User: The target is a nodulation protein from the Rhizobium/Agrobacterium group, and the binder is a nanobody, with each chain numbered sequentially.

Target sequence: MSIVGRLISRFPHRELPIRRLLAQSAEFRAVCADYEEALAAMRHWQATNCDAKAKEYGAFASELEAEIVRMLDLSTEPKP

Starting nanobody: QVQLVESGGGLVQPGGSLRLSCAASGFEFSDFPMSWVRQAPGEGFEWVSSIFRLGRVIDGDSAKGRFTTSRDDAKNTLYLQMSNLQPEDTGVYYCATLNYSGDSFRVTSWGQGTQVTVSS

Advisor: The structures and binding effects described here may be plausible, but all are computed rather than measured.

User: How does a variant with R56Y, I58V and Y100K fare?

Advisor: In the binder's CDR2, Arg56 touches target Phe60 and forms a salt bridge with Glu63, while Ile58 rests on target Glu56 and Tyr57. In CDR3, Tyr100 lies against target Glu37, Ala40, Ala41 and His44 and hydrogen-bonds to Trp45. The variant is far inferior to the starting baseline by the score. No reliable binding arrangement emerges, and no single swap can be blamed from this result.

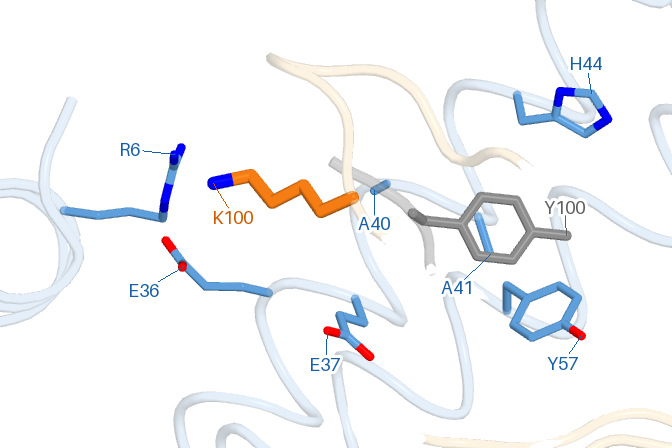
Y100K near target Glu37, Ala41 and His44, with the old side chain gray, the new one orange and target residues blue. Dashes in these pictures mark polar contacts in a single prediction; a bond that most other predictions lack is treated as absent in the text.

User: What about Y100K alone?

Advisor: This isolates the tyrosine lying along the target helix from Glu37 to Trp45. By the score it is far inferior, and the binder cannot be placed with confidence. Lysine might seem suited to target Glu37, but a flexible, charged chain probably cannot replace a broad ring over the alanines.

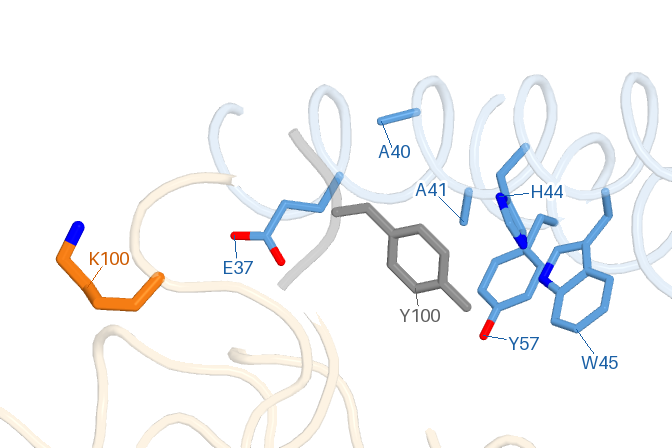
Y100K laid onto the earlier design's pose, beside target Glu37, Ala40, Ala41 and Trp45.

User: And L54T?

Advisor: Leu54 in CDR2 touches target Ala30 and Val31, and its backbone hydrogen-bonds to Asp34. The swap is far superior by the score and becomes the baseline. Thr54 keeps that bond and the Val31 contact, and also presses against target Asp34 with an added hydrogen bond. A small hydroxyl-bearing side chain likely suits this carboxylate better than leucine does.

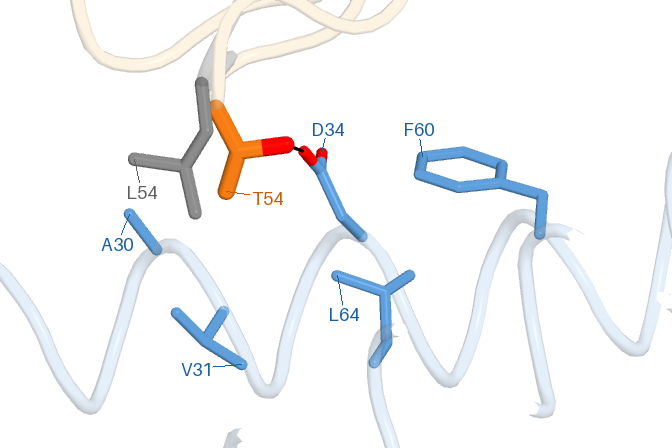
L54T beside target Ala30, Val31 and Asp34.

User: What do L98Y, N99G and F105L do together?

Advisor: These sit in CDR3, where Leu98 and Asn99 graze target Glu37 and Phe105 leans on target His44. The score rates the variant far inferior. Neither Tyr98 nor Leu105 holds a lasting contact, Gly99 still only grazes, and binder Tyr100 loses its bond to target Trp45. The combination may shift the loop.

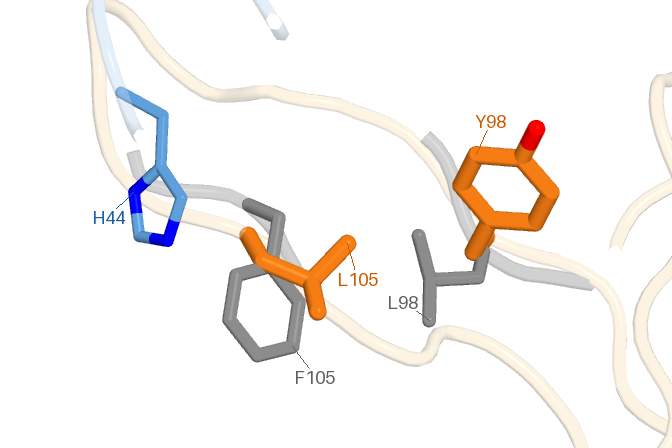
F105L and L98Y with target His44.

User: How about I58F, G102P and D103G?

Advisor: Binder Ile58 touches target Glu56 and Tyr57. In CDR3, Gly102 brushes target Ala40 and Arg43, and Asp103 makes a backbone hydrogen bond to target His44. This variant is inferior by the score. Phe58 also reaches target Phe60, but Pro102 and Gly103 disengage, and binder Tyr100 loses target His44 and Trp45. The CDR3 losses plausibly outweigh any added packing.

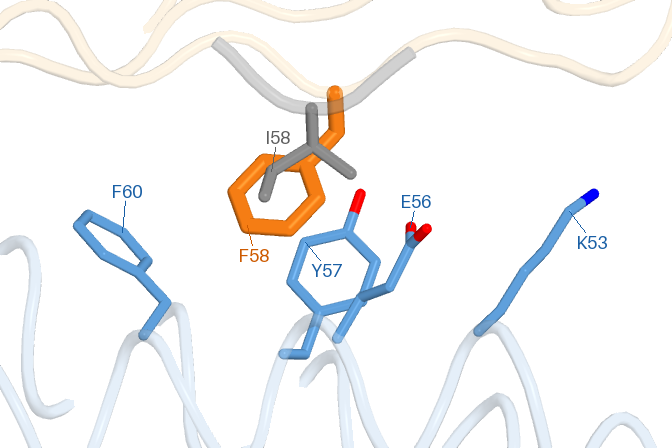
I58F among target Glu56, Tyr57 and Phe60.

User: What happens with R56F?

Advisor: Binder Arg56 lies against target Phe60 and pairs with Glu63. Phenylalanine proves inferior by the score. It keeps the Phe60 contact but cannot form the salt bridge, which suggests that the charge matters.

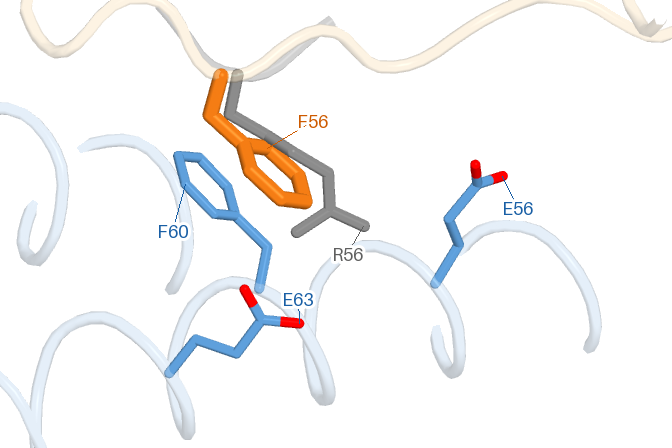
R56F near target Phe60 and Glu63.

User: And D31S, N99A and T108D?

Advisor: Asp31 in CDR1 and Thr108 in CDR3 have no lasting hold on the target, and binder Asn99 only skims target Glu37. By the score, the variant is far inferior, with no dependable pose. The old contacts are too sparse to explain this.

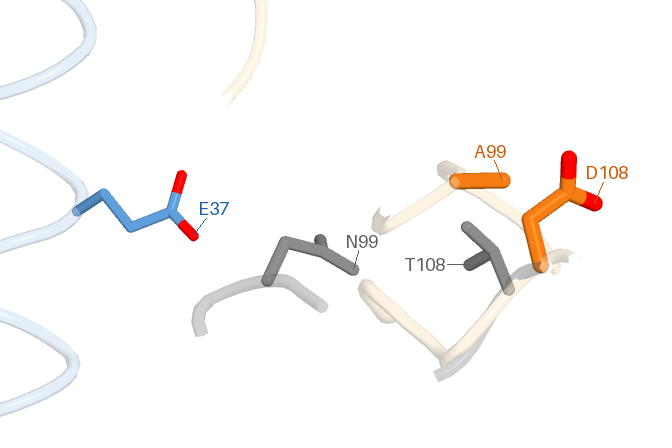
N99A and T108D laid onto the earlier design's pose, with target Glu37.

User: What comes of F52L, R56H and Y100I?

Advisor: Phe52 in CDR2 sits against target Asp34, Glu37, Tyr57 and Phe60. Binder Arg56 pairs with target Glu63, and binder Tyr100 covers the patch around target Ala41. The result is far inferior by the score, and the binder's placement becomes uncertain. Removing two large rings and a salt bridge probably strips away too much, though their shares cannot be separated.

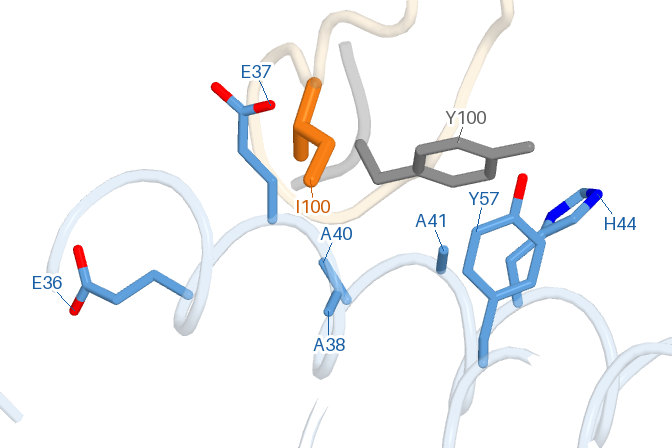
Y100I beside target Glu37, Ala40, Ala41 and His44.

User: How does R53T do?

Advisor: Arg53 in CDR2 touches target Ala30, Ala33 and Asp34 and forms salt bridges with Asp34 and Glu37. Threonine is far inferior by the score. It hydrogen-bonds to Asp34, but both bridges vanish, and binder Thr54 loses its side-chain bond to that aspartate. This acidic patch appears to need a long, positive partner.

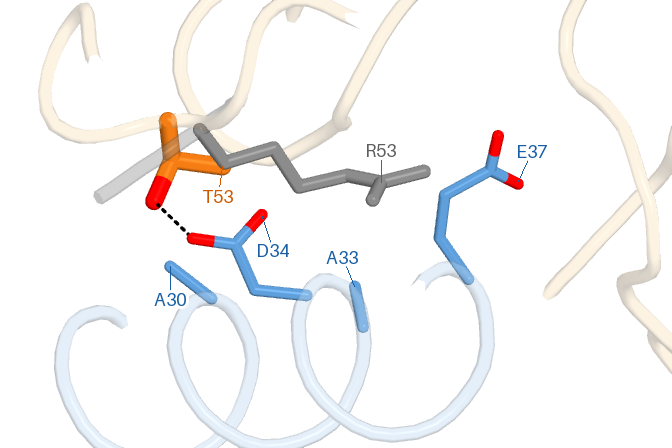
R53T facing target Ala33, Asp34 and Glu37.

User: What about I58L?

Advisor: Binder Ile58 rests on target Glu56 and Tyr57. The leucine variant comes out inferior by the score. It touches the same two residues, so the contacts offer no clear explanation, though the different branching may fit less well.

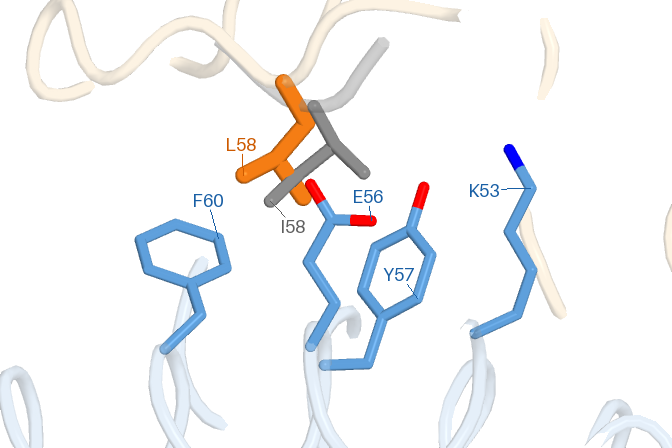
I58L beside target Glu56 and Tyr57.

User: And Y100Q?

Advisor: In the baseline, binder Tyr100 touches target Glu37, Ala40, Ala41, His44 and Tyr57 and hydrogen-bonds to Trp45. The score marks glutamine as far inferior, and no trustworthy pose is found. As with lysine, the ability to form hydrogen bonds seems insufficient without the ring.

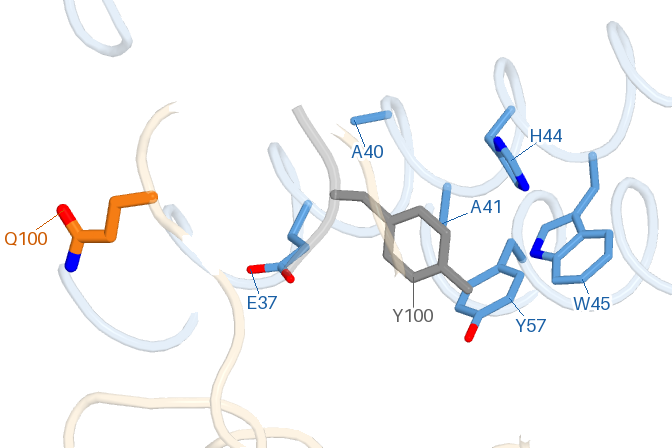
Y100Q laid onto the earlier design's pose, near target Ala41, His44 and Trp45.

User: What does I58M do?

Advisor: It replaces the same binder isoleucine against target Glu56 and Tyr57. The variant is about level by the score, so the baseline keeps Ile58. Methionine retains both contacts and adds target Phe60. Its flexibility may allow a fit that leucine misses, but the extra contact brings no predicted gain.

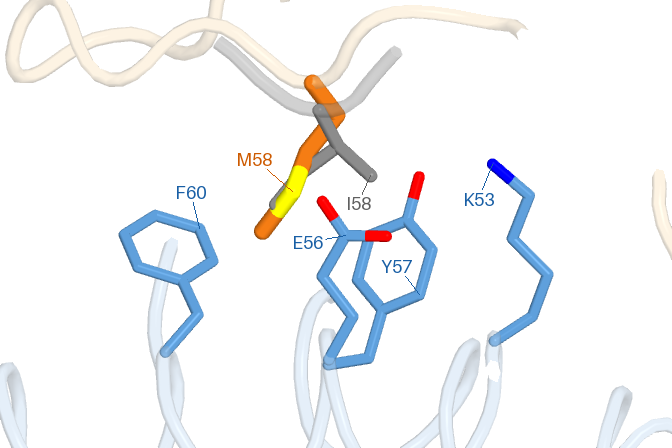
I58M among target Glu56, Tyr57 and Phe60.

User: How about R56V?

Advisor: Binder Arg56 engages target Phe60 and Glu63. Valine is inferior by the score. Like phenylalanine, it still touches Phe60 but gives up Glu63, again pointing to the salt bridge as the likely loss.

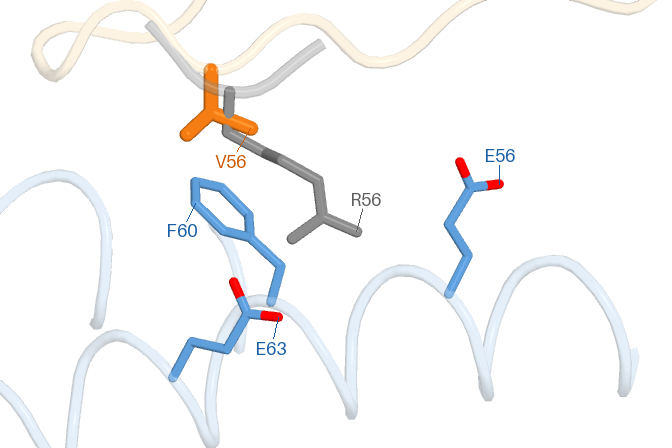
R56V near target Phe60 and Glu63.

User: What happens with P33I, F52W and S104D?

Advisor: Pro33 in CDR1 grazes target Glu37, and Ser104 in CDR3 grazes target His44. Binder Phe52 meets target Asp34, Glu37, Tyr57 and Phe60. Superior by the score, this variant becomes the baseline. Trp52 keeps those contacts and adds target Ala38, Ile33 settles against Glu37, and Asp104 stays peripheral. Binder Tyr100 loses its hold on target His44 and Trp45. Fuller packing may outweigh that loss, but no swap can take sole credit.

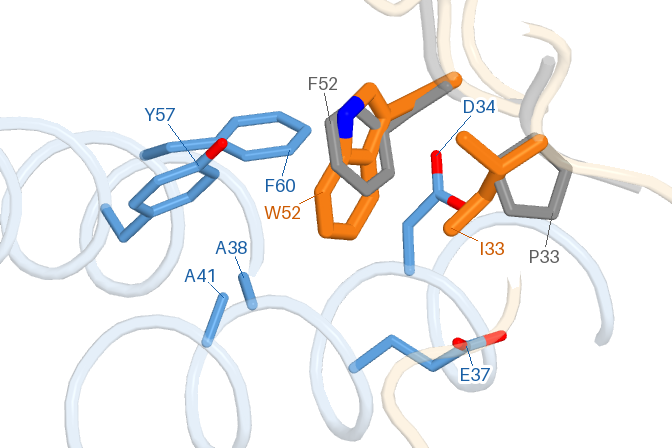
F52W and P33I with target Glu37, Ala38, Tyr57 and Phe60.

User: And R56W, I58K and S101K?

Advisor: Binder Arg56 engages target Phe60 and Glu63, binder Ile58 touches target Glu56 and Tyr57, and Ser101 in CDR3 has no regular partner. The variant is inferior by the score. Trp56 spreads over target Glu56, Tyr57 and Phe60, Lys58 forms a salt bridge with target Glu56, and Lys101 stays unengaged. These gains may not repay losing the Glu63 bridge and binder Ile33's contact with target Glu37.

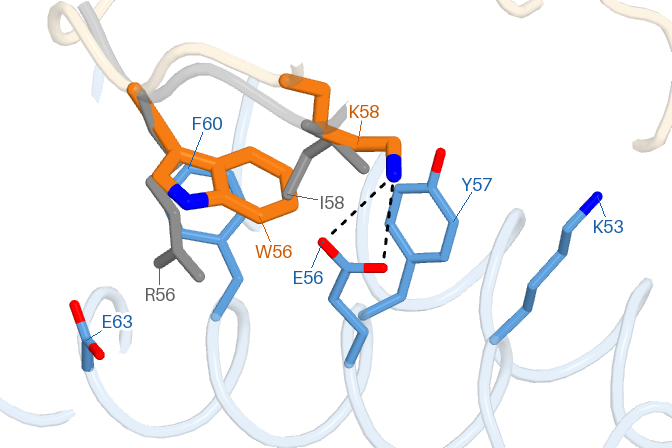
R56W and I58K beside target Glu56, Tyr57, Phe60 and Glu63.

User: What about S50P, R53P and S101R?

Advisor: Ser50 in CDR2 brushes target Tyr57, binder Arg53 bridges to target Asp34 and Glu37, and binder Ser101 lacks a lasting contact. By the score this is far inferior, and no convincing complex emerges. Losing the arginine is a likely contributor, and two prolines could also distort CDR2.

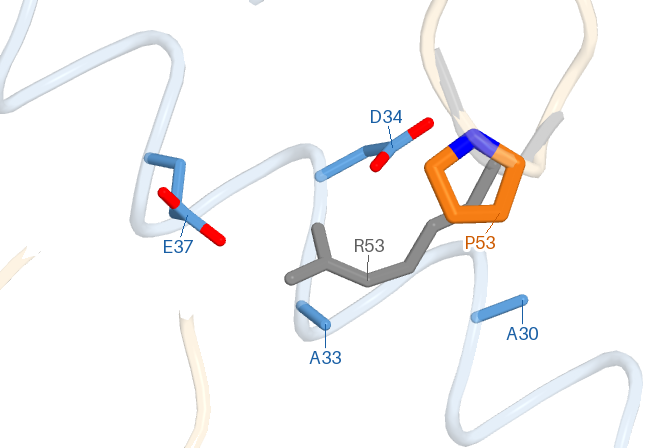
R53P laid onto the earlier design's pose, near target Asp34 and Glu37.

User: How do D31N, L98I and N99S fare?

Advisor: Binder Asp31 has no regular partner, while binder Leu98 and Asn99 skim target Glu37. The variant is superior by the score and becomes the baseline. Ser99 hydrogen-bonds to Glu37, while Asn31 and Ile98 add no contacts. Binder Tyr100 gives up packing against Glu37 but regains target His44 and Trp45. CDR3 may be better seated, although the three swaps are not tested separately.

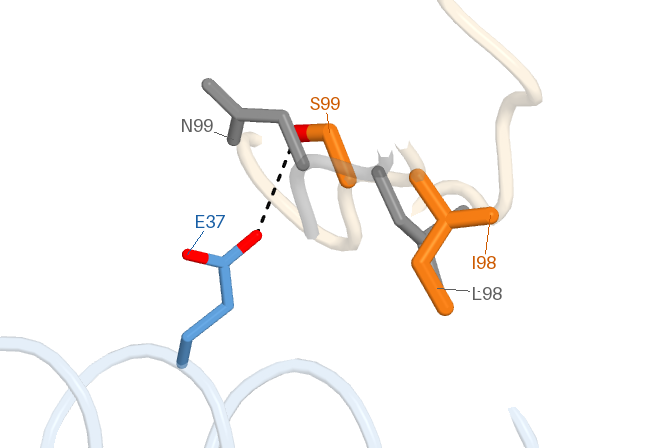
N99S and L98I with target Glu37.

User: Which design is best overall?

Advisor: It carries D31N, P33I, F52W, L54T, L98I, N99S and S104D. It is far superior to the start by the score, with a confidently predicted interface.

Final nanobody: QVQLVESGGGLVQPGGSLRLSCAASGFEFSNFIMSWVRQAPGEGFEWVSSIWRTGRVIDGDSAKGRFTTSRDDAKNTLYLQMSNLQPEDTGVYYCATISYSGDDFRVTSWGQGTQVTVSS

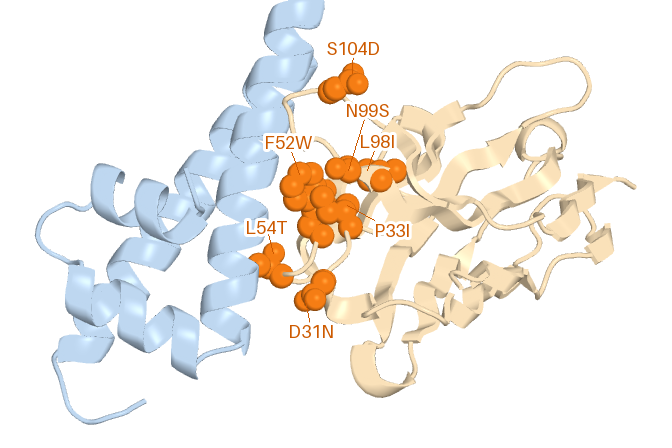
The whole final complex, with the target pale blue, the binder pale orange and side chains that differ from the start as orange spheres.

User: What does this target want from a binder?

Advisor: The predictions favor positive and hydroxyl-bearing partners for the acids on its helices. That means binder Arg53 for target Asp34 and Glu37, binder Thr54 for target Asp34, and binder Arg56 for target Glu63. They also favor the ring of binder Tyr100 across target Ala40, Ala41, His44 and Trp45, and isoleucine or methionine at binder position 58 against target Glu56 and Tyr57.

With support only from combined swaps, they favor a large aromatic at binder position 52, and binder Ile33 and Ser99 beside target Glu37. They disfavor uncharged replacements for either arginine, lysine or glutamine at binder position 100, and leucine at 58. Combinations that pull binder Asp103 or Phe105 away from target His44 also fare poorly, so the predictions favor leaving that part of CDR3 engaged.